A phenylalanine ring lies amid the helices of the binding site on the target, a DUF5071 domain-containing protein from Vibrio sp. HA2012. The binder is a 78-residue miniprotein.

Target: MNYVDLLAECDDLRTVILHPDGYGHVQVEERFFGNEQEDPGYLLRKIAETNQWDGFYTMVKNKPVSWLSELIQHFPMDKPYSTKCFIKLLTLRSERDFYMFMISHAHEWYWDENSQELKNQLISIINTCLISESPESIEAEILADQLEWFQMRQK

Starting binder: MKFELKLENPESLIEDANELFEYIDENKLTHFEAFVKTQRIQRYVYEKDIEDEKLFEILKTLIKQLKVLIIIKMRKQQ

In silico complex, binder last:
């Protein structure tokens, strides 16, 4: 079974649907995937189990950054392959909107003591991104906040 | 008047979160600005060992909402 091809055919990866309530608030509904062949989380697990990562990284190079940003929401936070993939995607795609999205919530991911090399790579990526941003921009502020979290809180 | 986080006690954190919802709805903050401010509230909660179920639900809802809104903007700009 080529799980990469099945994942590549998924068009709607939304994990969450927003419902305006008419009072200026938004209700959040978590989406249910009843068909395994259309469930990105299941397909990612099968890609990991069958070691189809080379095909996966080739496939994602041509995907829109919005598609990738939705895909990342399906990764299981407790699996080592998730943090490896997080870092790899940041090396394969350099679009500003993408790296700002990924880095802005990187601290929500599970970074255990066995992922120190991946943390170091993330720190290096953040520093590279920060150099290219105006020092007074909101982007530079976000990058500096995340850099502080990973450098100072990971003693 | 600029929106500023109070970060003083559990009650002020709920007020900060509620004001963020209001500012997002009124387009007074970009989605990335609101996301950063929400995360600063989360960091304060973590640093102070605050255990407040209502606050946790508010922050979780904000984070989910903001991620979706940021992704929608990415899609429109492609």
């Amino acid at each position: 079974m080529n799980y990469v091809d099945l994942l590549a055919e998924c068009d709607d990866l939304r994990t969450v649907i927003l419902h305006p309530d008419g009072y200026g608030h938004v209700q959040v509904e978590e989406r249910f995937f009843g068909n395994e062949q259309e469930d990105p989380g299941y397909l990612l697990r099968k890609i990991a189990e069958t070691n189809q990562w080379d095909g996966f990284y080739t496939m994602v190079k041509n995907k829109p950054v919005s598609w990738l940003s939705e895909l990342i929401q399906h990764f299981p936070m407790d699996k080592p392959y998730s943090t490896k993939c997080f870092i790899k995607l940041l090396t394969l795609r350099s679009e500003r909107d993408f790296y700002m999205f990924m880095i802005s919530h990187a601290h929500e991911w599970y970074w255990d003591e066995n992922s120190q090399e991946l943390k170091n790579q993330l720190i290096s990526i953040i520093n590279t991104c920060l150099i290219s941003e105006s020092p007074e921009s909101i982007e530079a502020e976000i990058l500096a906040d995340q850099l502080e979290w990973f450098q100072m809180r990971q003693k | 008047m600029k929106f500023e986080l109070k970060l003083e006690n559990p009650e002020s954190l709920i007020e900060d979160a509620n004001e963020l919802f209001e500012y997002i709805d009124e387009n007074k903050l970009t989605h990335f600005e609101a996301f950063v401010k929400t995360q600063r509230i989360q960091r304060y909660v973590y640093e102070k060992d605050i255990e407040d179920e209502k606050l946790f639900e508010i922050l979780k809802t904000l984070i989910k909402q903001l991620k979706v809104l940021i992704i929608i903007k990415m899609r429109k700009q492609q």

That ring is the target's F101. Binder helix 3 covers it and reaches the loop bearing target V16 and L18, while helix 2 runs past target I142. Every structure and outcome here comes from computation, not experiment. Mutations always belong to the binder, and each variant is compared with its parent, the best design so far.

## Variant 1: V36L, T61I, I70V

V36 rests on target I142, T61 grazes target V28, and I70 meets target F101. The variant is predicted to bind better and becomes the parent. L36 spans target I138, E141 and I142, while the other two keep their partners. Leucine's longer reach plausibly helps, though the mutations arrive together.

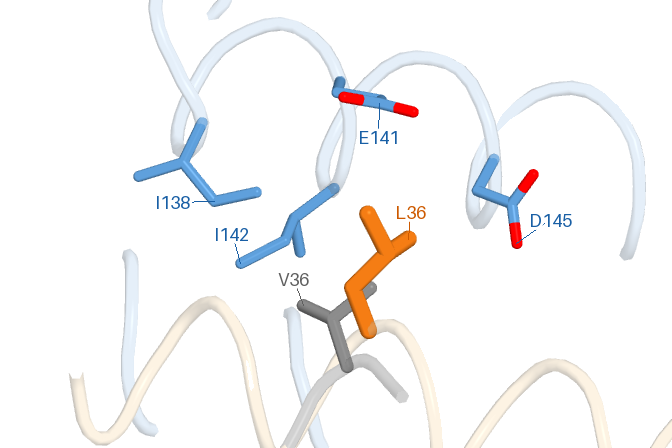
V36L beside target I138, E141, I142 and D145, with the old side chain gray, the new orange and the target blue. Only one of the repeated predictions is pictured each time, with dashes for its possible hydrogen bonds; only those that persist from model to model count as bonds in the text.

## Variant 2: E33A, L36V, Y46R, I71T

E33 touches target I138, L36 the patch around I142, Y46 target W149 and R153, and I71 target S66, S69, E70 and F101. The predicted affinity falls far below the parent's. No reliable pose emerges; the loss of nonpolar surface on both helices may be responsible.

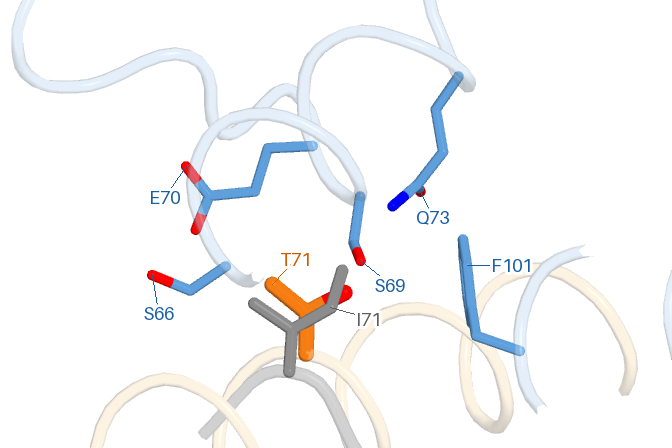
I71T near target S66, S69, E70 and F101.

## Variant 3: L69Y

L69 lies against target L18. All told, the variant is expected to bind much more weakly. It cannot be placed with confidence, perhaps because a bulky, hydroxyl-bearing ring fits poorly where leucine meets leucine.

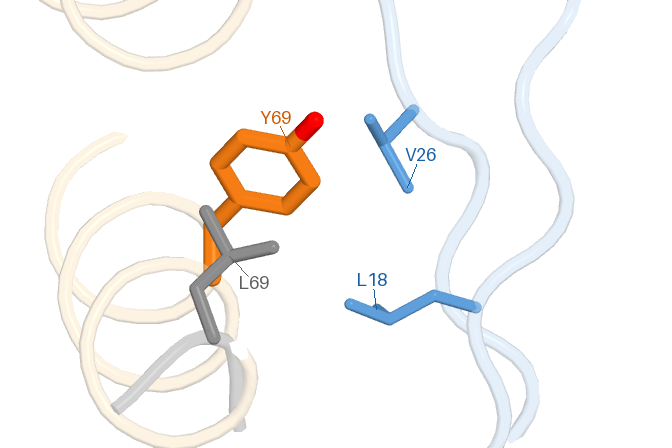
L69Y beside target L18 and V26.

## Variant 4: Q39N, R43S, K67A, R75K

Q39 hydrogen-bonds to target Q146, while R43, K67 and R75 form salt bridges with target E148, E108 and E70, respectively. The variant is predicted to bind far worse, and its pose is uncertain. All the replacements are shorter and may fall short of those polar partners.

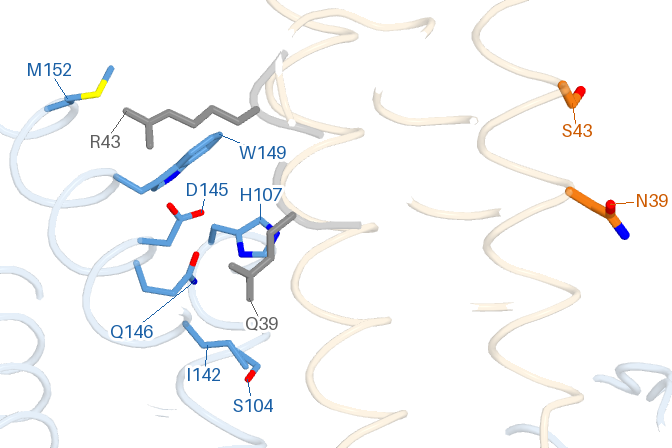
Q39N and R43S on the earlier pose, near target H107, Q146 and W149.

## Variant 5: D25S, F32V, Q39N, R43S

D25 skims target G24 and H25, and F32 covers target M100, I138 and I142. Q39 and R43 engage target Q146 and E148. The computed affinity trails the parent's by a wide margin. No dependable pose appears; shrinking several helix 2 side chains probably leaves gaps.

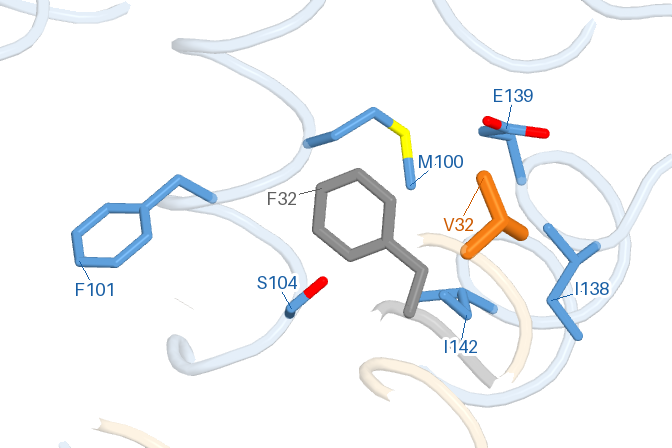
F32V on the earlier pose, near target M100, I138 and I142.

## Variant 6: D25N, L36I, Q65F, M74F

D25 is peripheral, L36 covers target I142, Q65 meets target L18 and V26, and M74 nestles among target V65, S66, S69, D97 and F101. Overall, modelled binding is much weaker, with no settled pose. Rigid rings may fit badly where flexible chains lay, but no mutation is isolated.

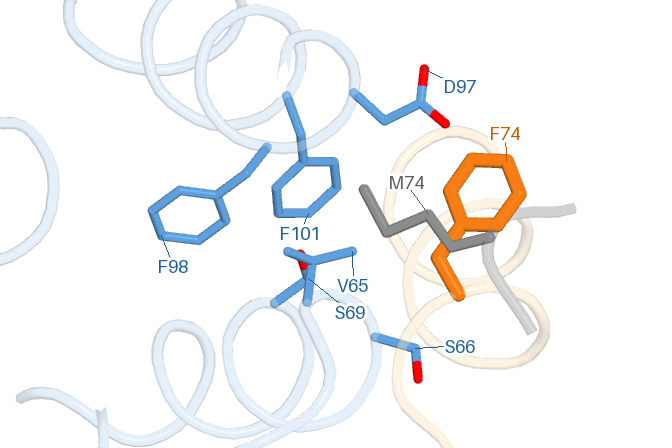
M74F on the earlier pose, among target V65, S69, D97 and F101.

## Variant 7: F32Y, Q39E, R40L, R43Q

F32 leans on target M100, Q39 bonds to target Q146, R40 pairs with target E141 and D145, and R43 with target E148. The variant is predicted to bind far worse, and its placement is unresolved. Removing positive charges and adding a negative one likely suits this acidic stretch poorly.

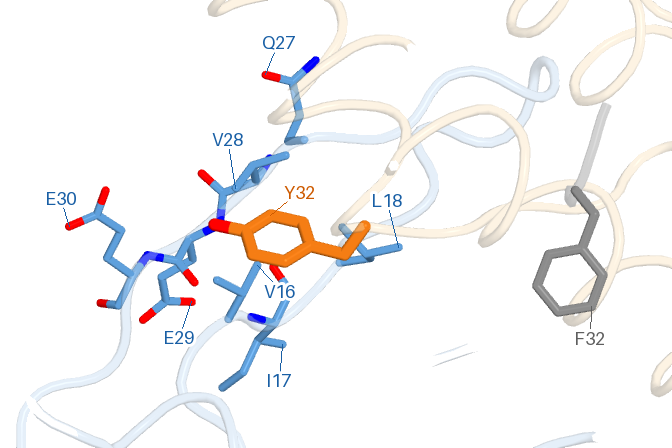
F32Y on the earlier pose, with target V16, L18, V28 and E30.

## Variant 8: V68S

V68 sits against target V16 and L18. The affinity predicted with serine is far below the parent's, and no trustworthy pose results. A small hydroxyl group is presumably a poor cover for these greasy loop residues.

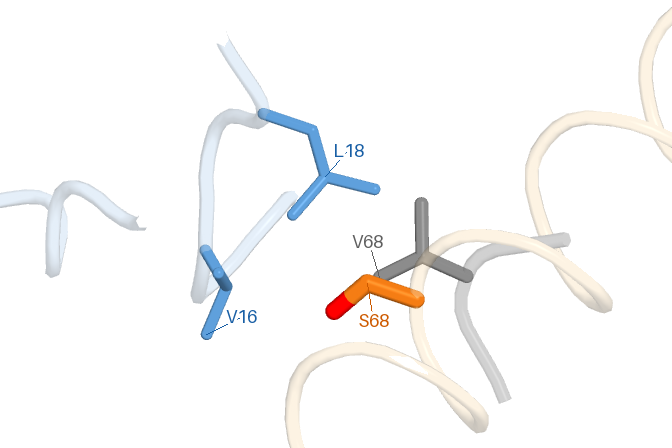
V68S beside target V16 and L18.

## Variant 9: D25A, F35W, K67P, V68A

D25 brushes target G24, F35 touches target H105, K67 crosses target F101 and H105 to pair with E108, and V68 meets the target loop. Altogether, expected binding is much weaker. The pose is indeterminate; proline could disrupt helix 3, and alanine offers the loop little surface.

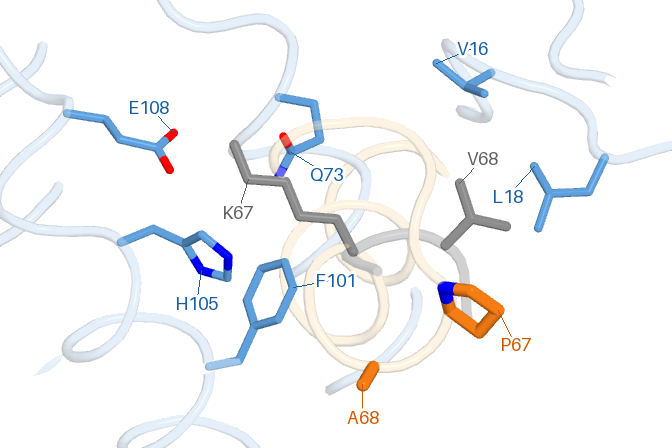
K67P and V68A on the earlier pose, near target V16, L18, F101 and E108.

## Variant 10: N18K

The binder's N18, in helix 1, makes no lasting contact with the target. The variant is predicted to bind far worse and finds no reliable pose. The contacts do not explain this.

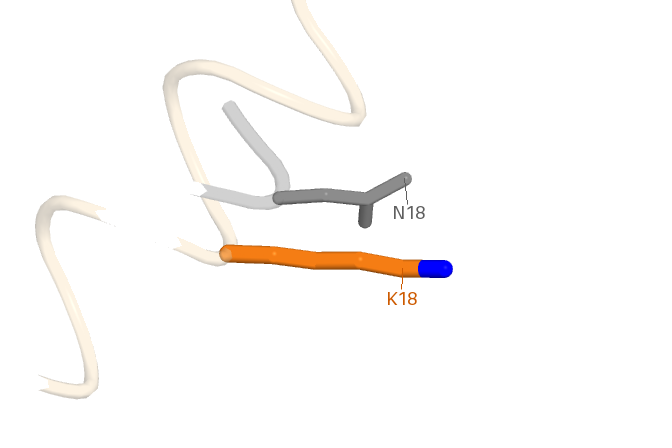
N18K on the earlier pose, with no target residue close enough to draw.

## Variant 11: F32H, Q42S, R43M, R75E

F32 covers target M100, I138 and I142, Q42 bonds to target H107, and R43 and R75 pair with target E148 and E70. The predicted affinity exceeds the parent's, and all four mutations carry forward.

H32 hydrogen-bonds to target D97 and E139 while touching R96 and M100. S42 bonds to target H107 and E108, M43 lies along target H107, D145, Q146 and W149, and E75 meets target S66. New hydrogen bonds and a snug methionine may outweigh the lost salt bridges, though the credit cannot be divided.

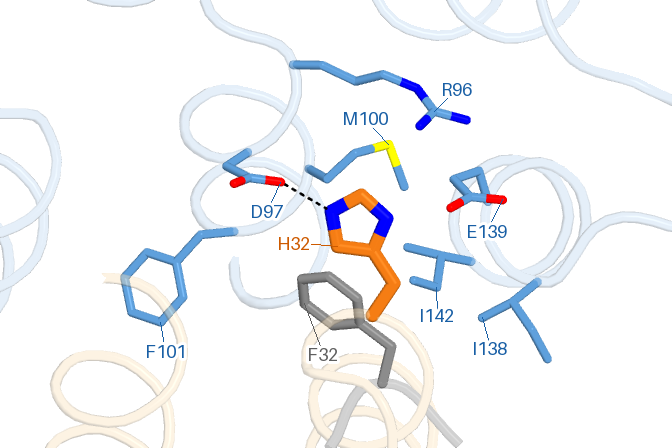
F32H among target R96, D97, M100 and E139.

## Variant 12: F21I, M43A, Y46K

F21 touches target L18, V26 and V28, while M43 and Y46 both contact target H107 and W149. Taken together, the mutations are predicted to weaken binding greatly, leaving the pose in doubt. Alanine and lysine probably cover the tryptophan less well.

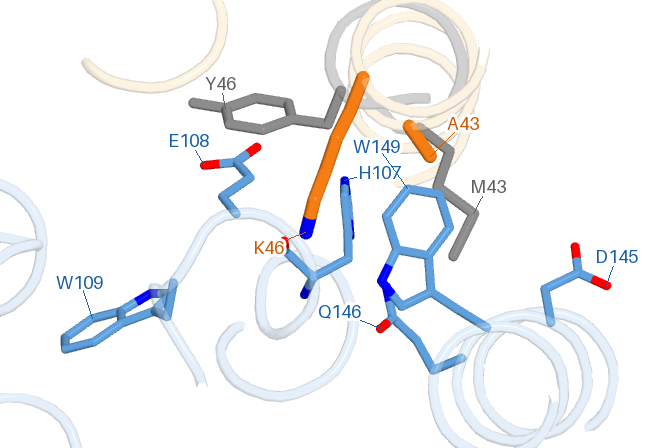
M43A and Y46K on the earlier pose, near target H107, E108 and W149.

## Variant 13: S42E

S42 hydrogen-bonds to target H107 and E108. The variant is expected to bind far worse. The binder shifts, E42 merely grazes target S104 and H105, and H32 loses target R96, D97 and M100. Since neutral glutamine served here earlier, repulsion from target E108 is a likelier cause than size alone.

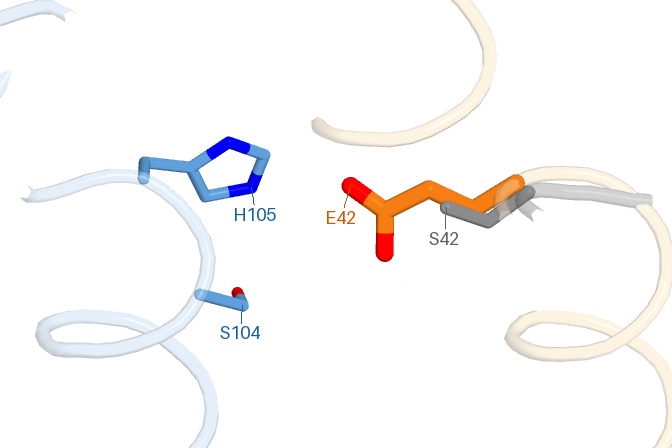
S42E near target S104 and H105, with the old binder laid onto the new pose.

## Variant 14: F21L, E22L, K67E

F21 meets the target loop, E22 skims target H25, and K67 pairs with target E108. The modelled affinity lags far behind the parent's. In a shifted pose, neither leucine holds a contact, and E67 bonds to target H105 but sits near E108. Turning attraction into repulsion probably contributes.

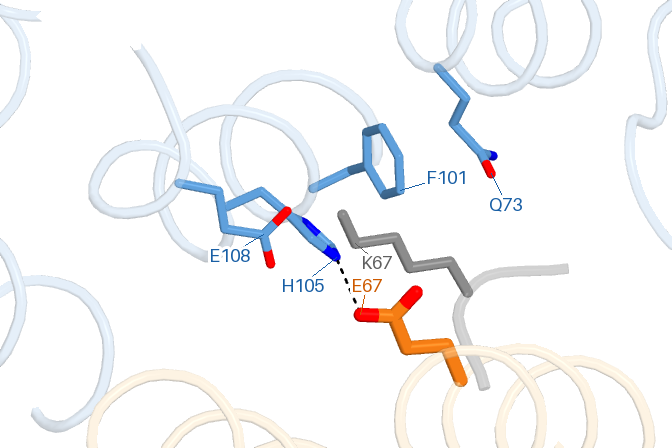
K67E beside target F101, H105 and E108.

## Variant 15: Q65E

Q65 rests on target V28. All told, the variant is predicted to bind about as strongly, and the parent is kept. E65 makes the same contact, which apparently depends more on shape than on charge.

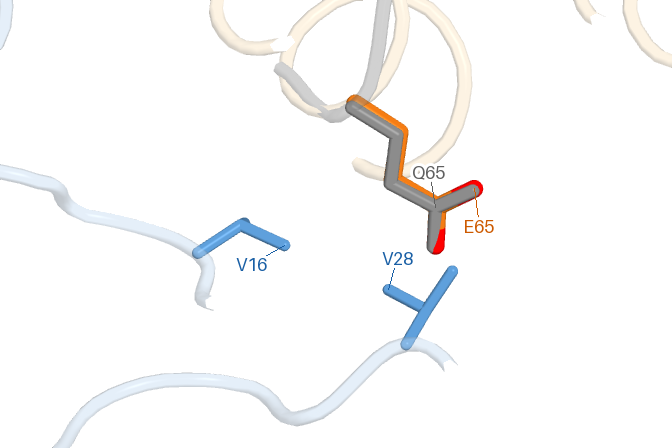
Q65E near target V16 and V28.

## Variant 16: L36V

L36 spans target I138, E141 and I142. The variant is predicted to bind far worse. V36 loses target E141, and H32 trades target R96, D97 and M100 for I138. Leucine's extra length seems to keep helix 2 seated, consistent with variant 1.

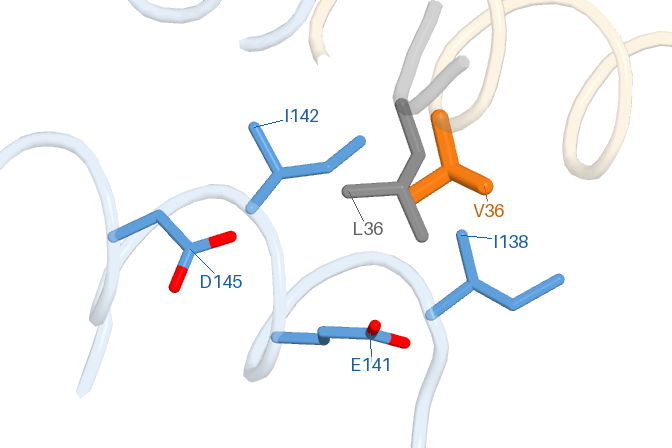
L36V beside target I138, E141 and I142.

## Variant 17: K64F, V68I, E75Q

K64 lightly touches target T15, V16 and E30, V68 contacts target R14, V16 and L18, and E75 meets target S66. The computed affinity is far lower than the parent's. F64 and I68 both settle on target V16, Q75 only brushes target S66 and E70, and binder K67 leaves target F101. Added bulk may pry helix 3 away.

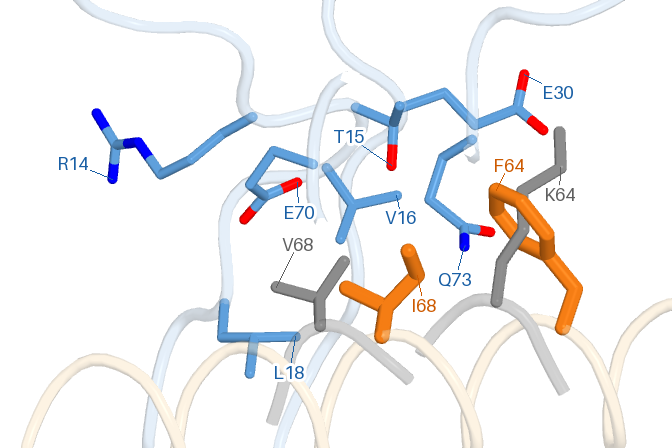
V68I and K64F near target R14, V16, L18 and E30.

## Variant 18: F35L

F35 lies on target M100 and F101. On balance, the variant is predicted to bind more strongly, and it becomes the parent. L35 keeps both partners, while binder H32 lets go of target R96 and binder Q39 of target S104. Leucine may fit more easily, but the contacts show no clear reason.

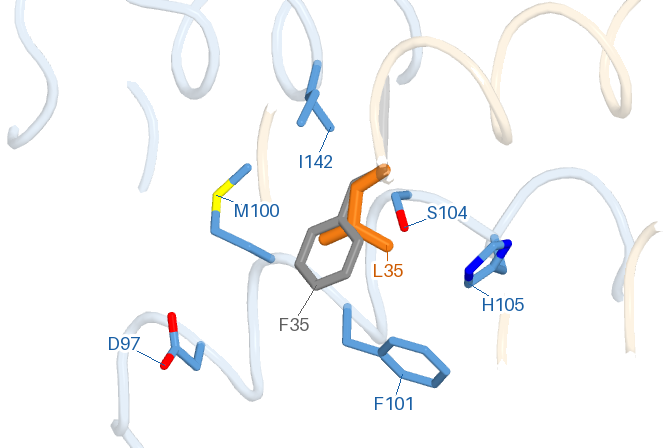
F35L beside target M100 and F101.

## Variant 19: H32F, L36V, M43R

H32 bonds to target D97 and E139, L36 covers the patch around target I142, and M43 lies between target H107 and W149. The variant is predicted to bind worse. The pose shifts: F32 meets target M100, S104 and I142, V36 keeps only target I142, and R43 pairs with target D145. That salt bridge seemingly cannot offset the lost histidine bonds and shorter residue 36.

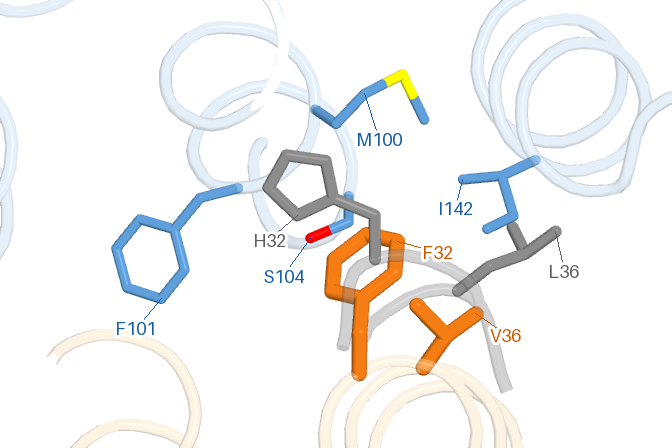
H32F and L36V near target M100, S104 and I142, with the old binder laid onto the new pose.

## What the target wants

The best design is variant 18, which carries F32H, F35L, V36L, Q42S, R43M, T61I, I70V and R75E. It has a confidently modelled interface and is predicted to bind far better than the starting binder.

Final binder: MKFELKLENPESLIEDANELFEYIDENKLTHHEALLKTQRISMYVYEKDIEDEKLFEILKILIKQLKVLVIIKMEKQQ

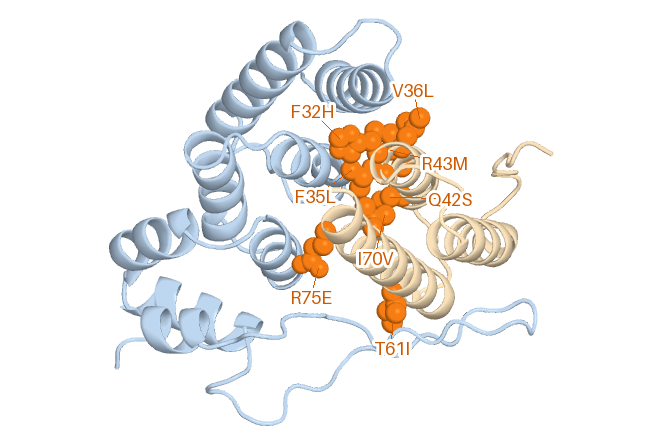
The final complex, target pale blue and binder pale orange, with side chains that differ from the start as orange spheres.

The predictions favor aliphatic side chains of well-matched size on the nonpolar patches: L35 on target M100 and F101, L36 on target I138 and I142, and V68 on target V16 and L18. Binder I71 on target F101, and M43 and Y46 on target W149, also belong to the favored interface, though none was changed alone.

Around these patches, the predictions favor hydrogen-bond donors and positive charges facing the target's acids: H32 at D97 and E139, R40 at E141 and D145, and S42 and K67 at E108. Only position 42 among these was probed singly. Position 65 accepts either glutamine or glutamate.

They disfavor negative charge near target E108, valine at 36, serine at 68, tyrosine at 69 and, for reasons the interface does not reveal, lysine at binder position 18.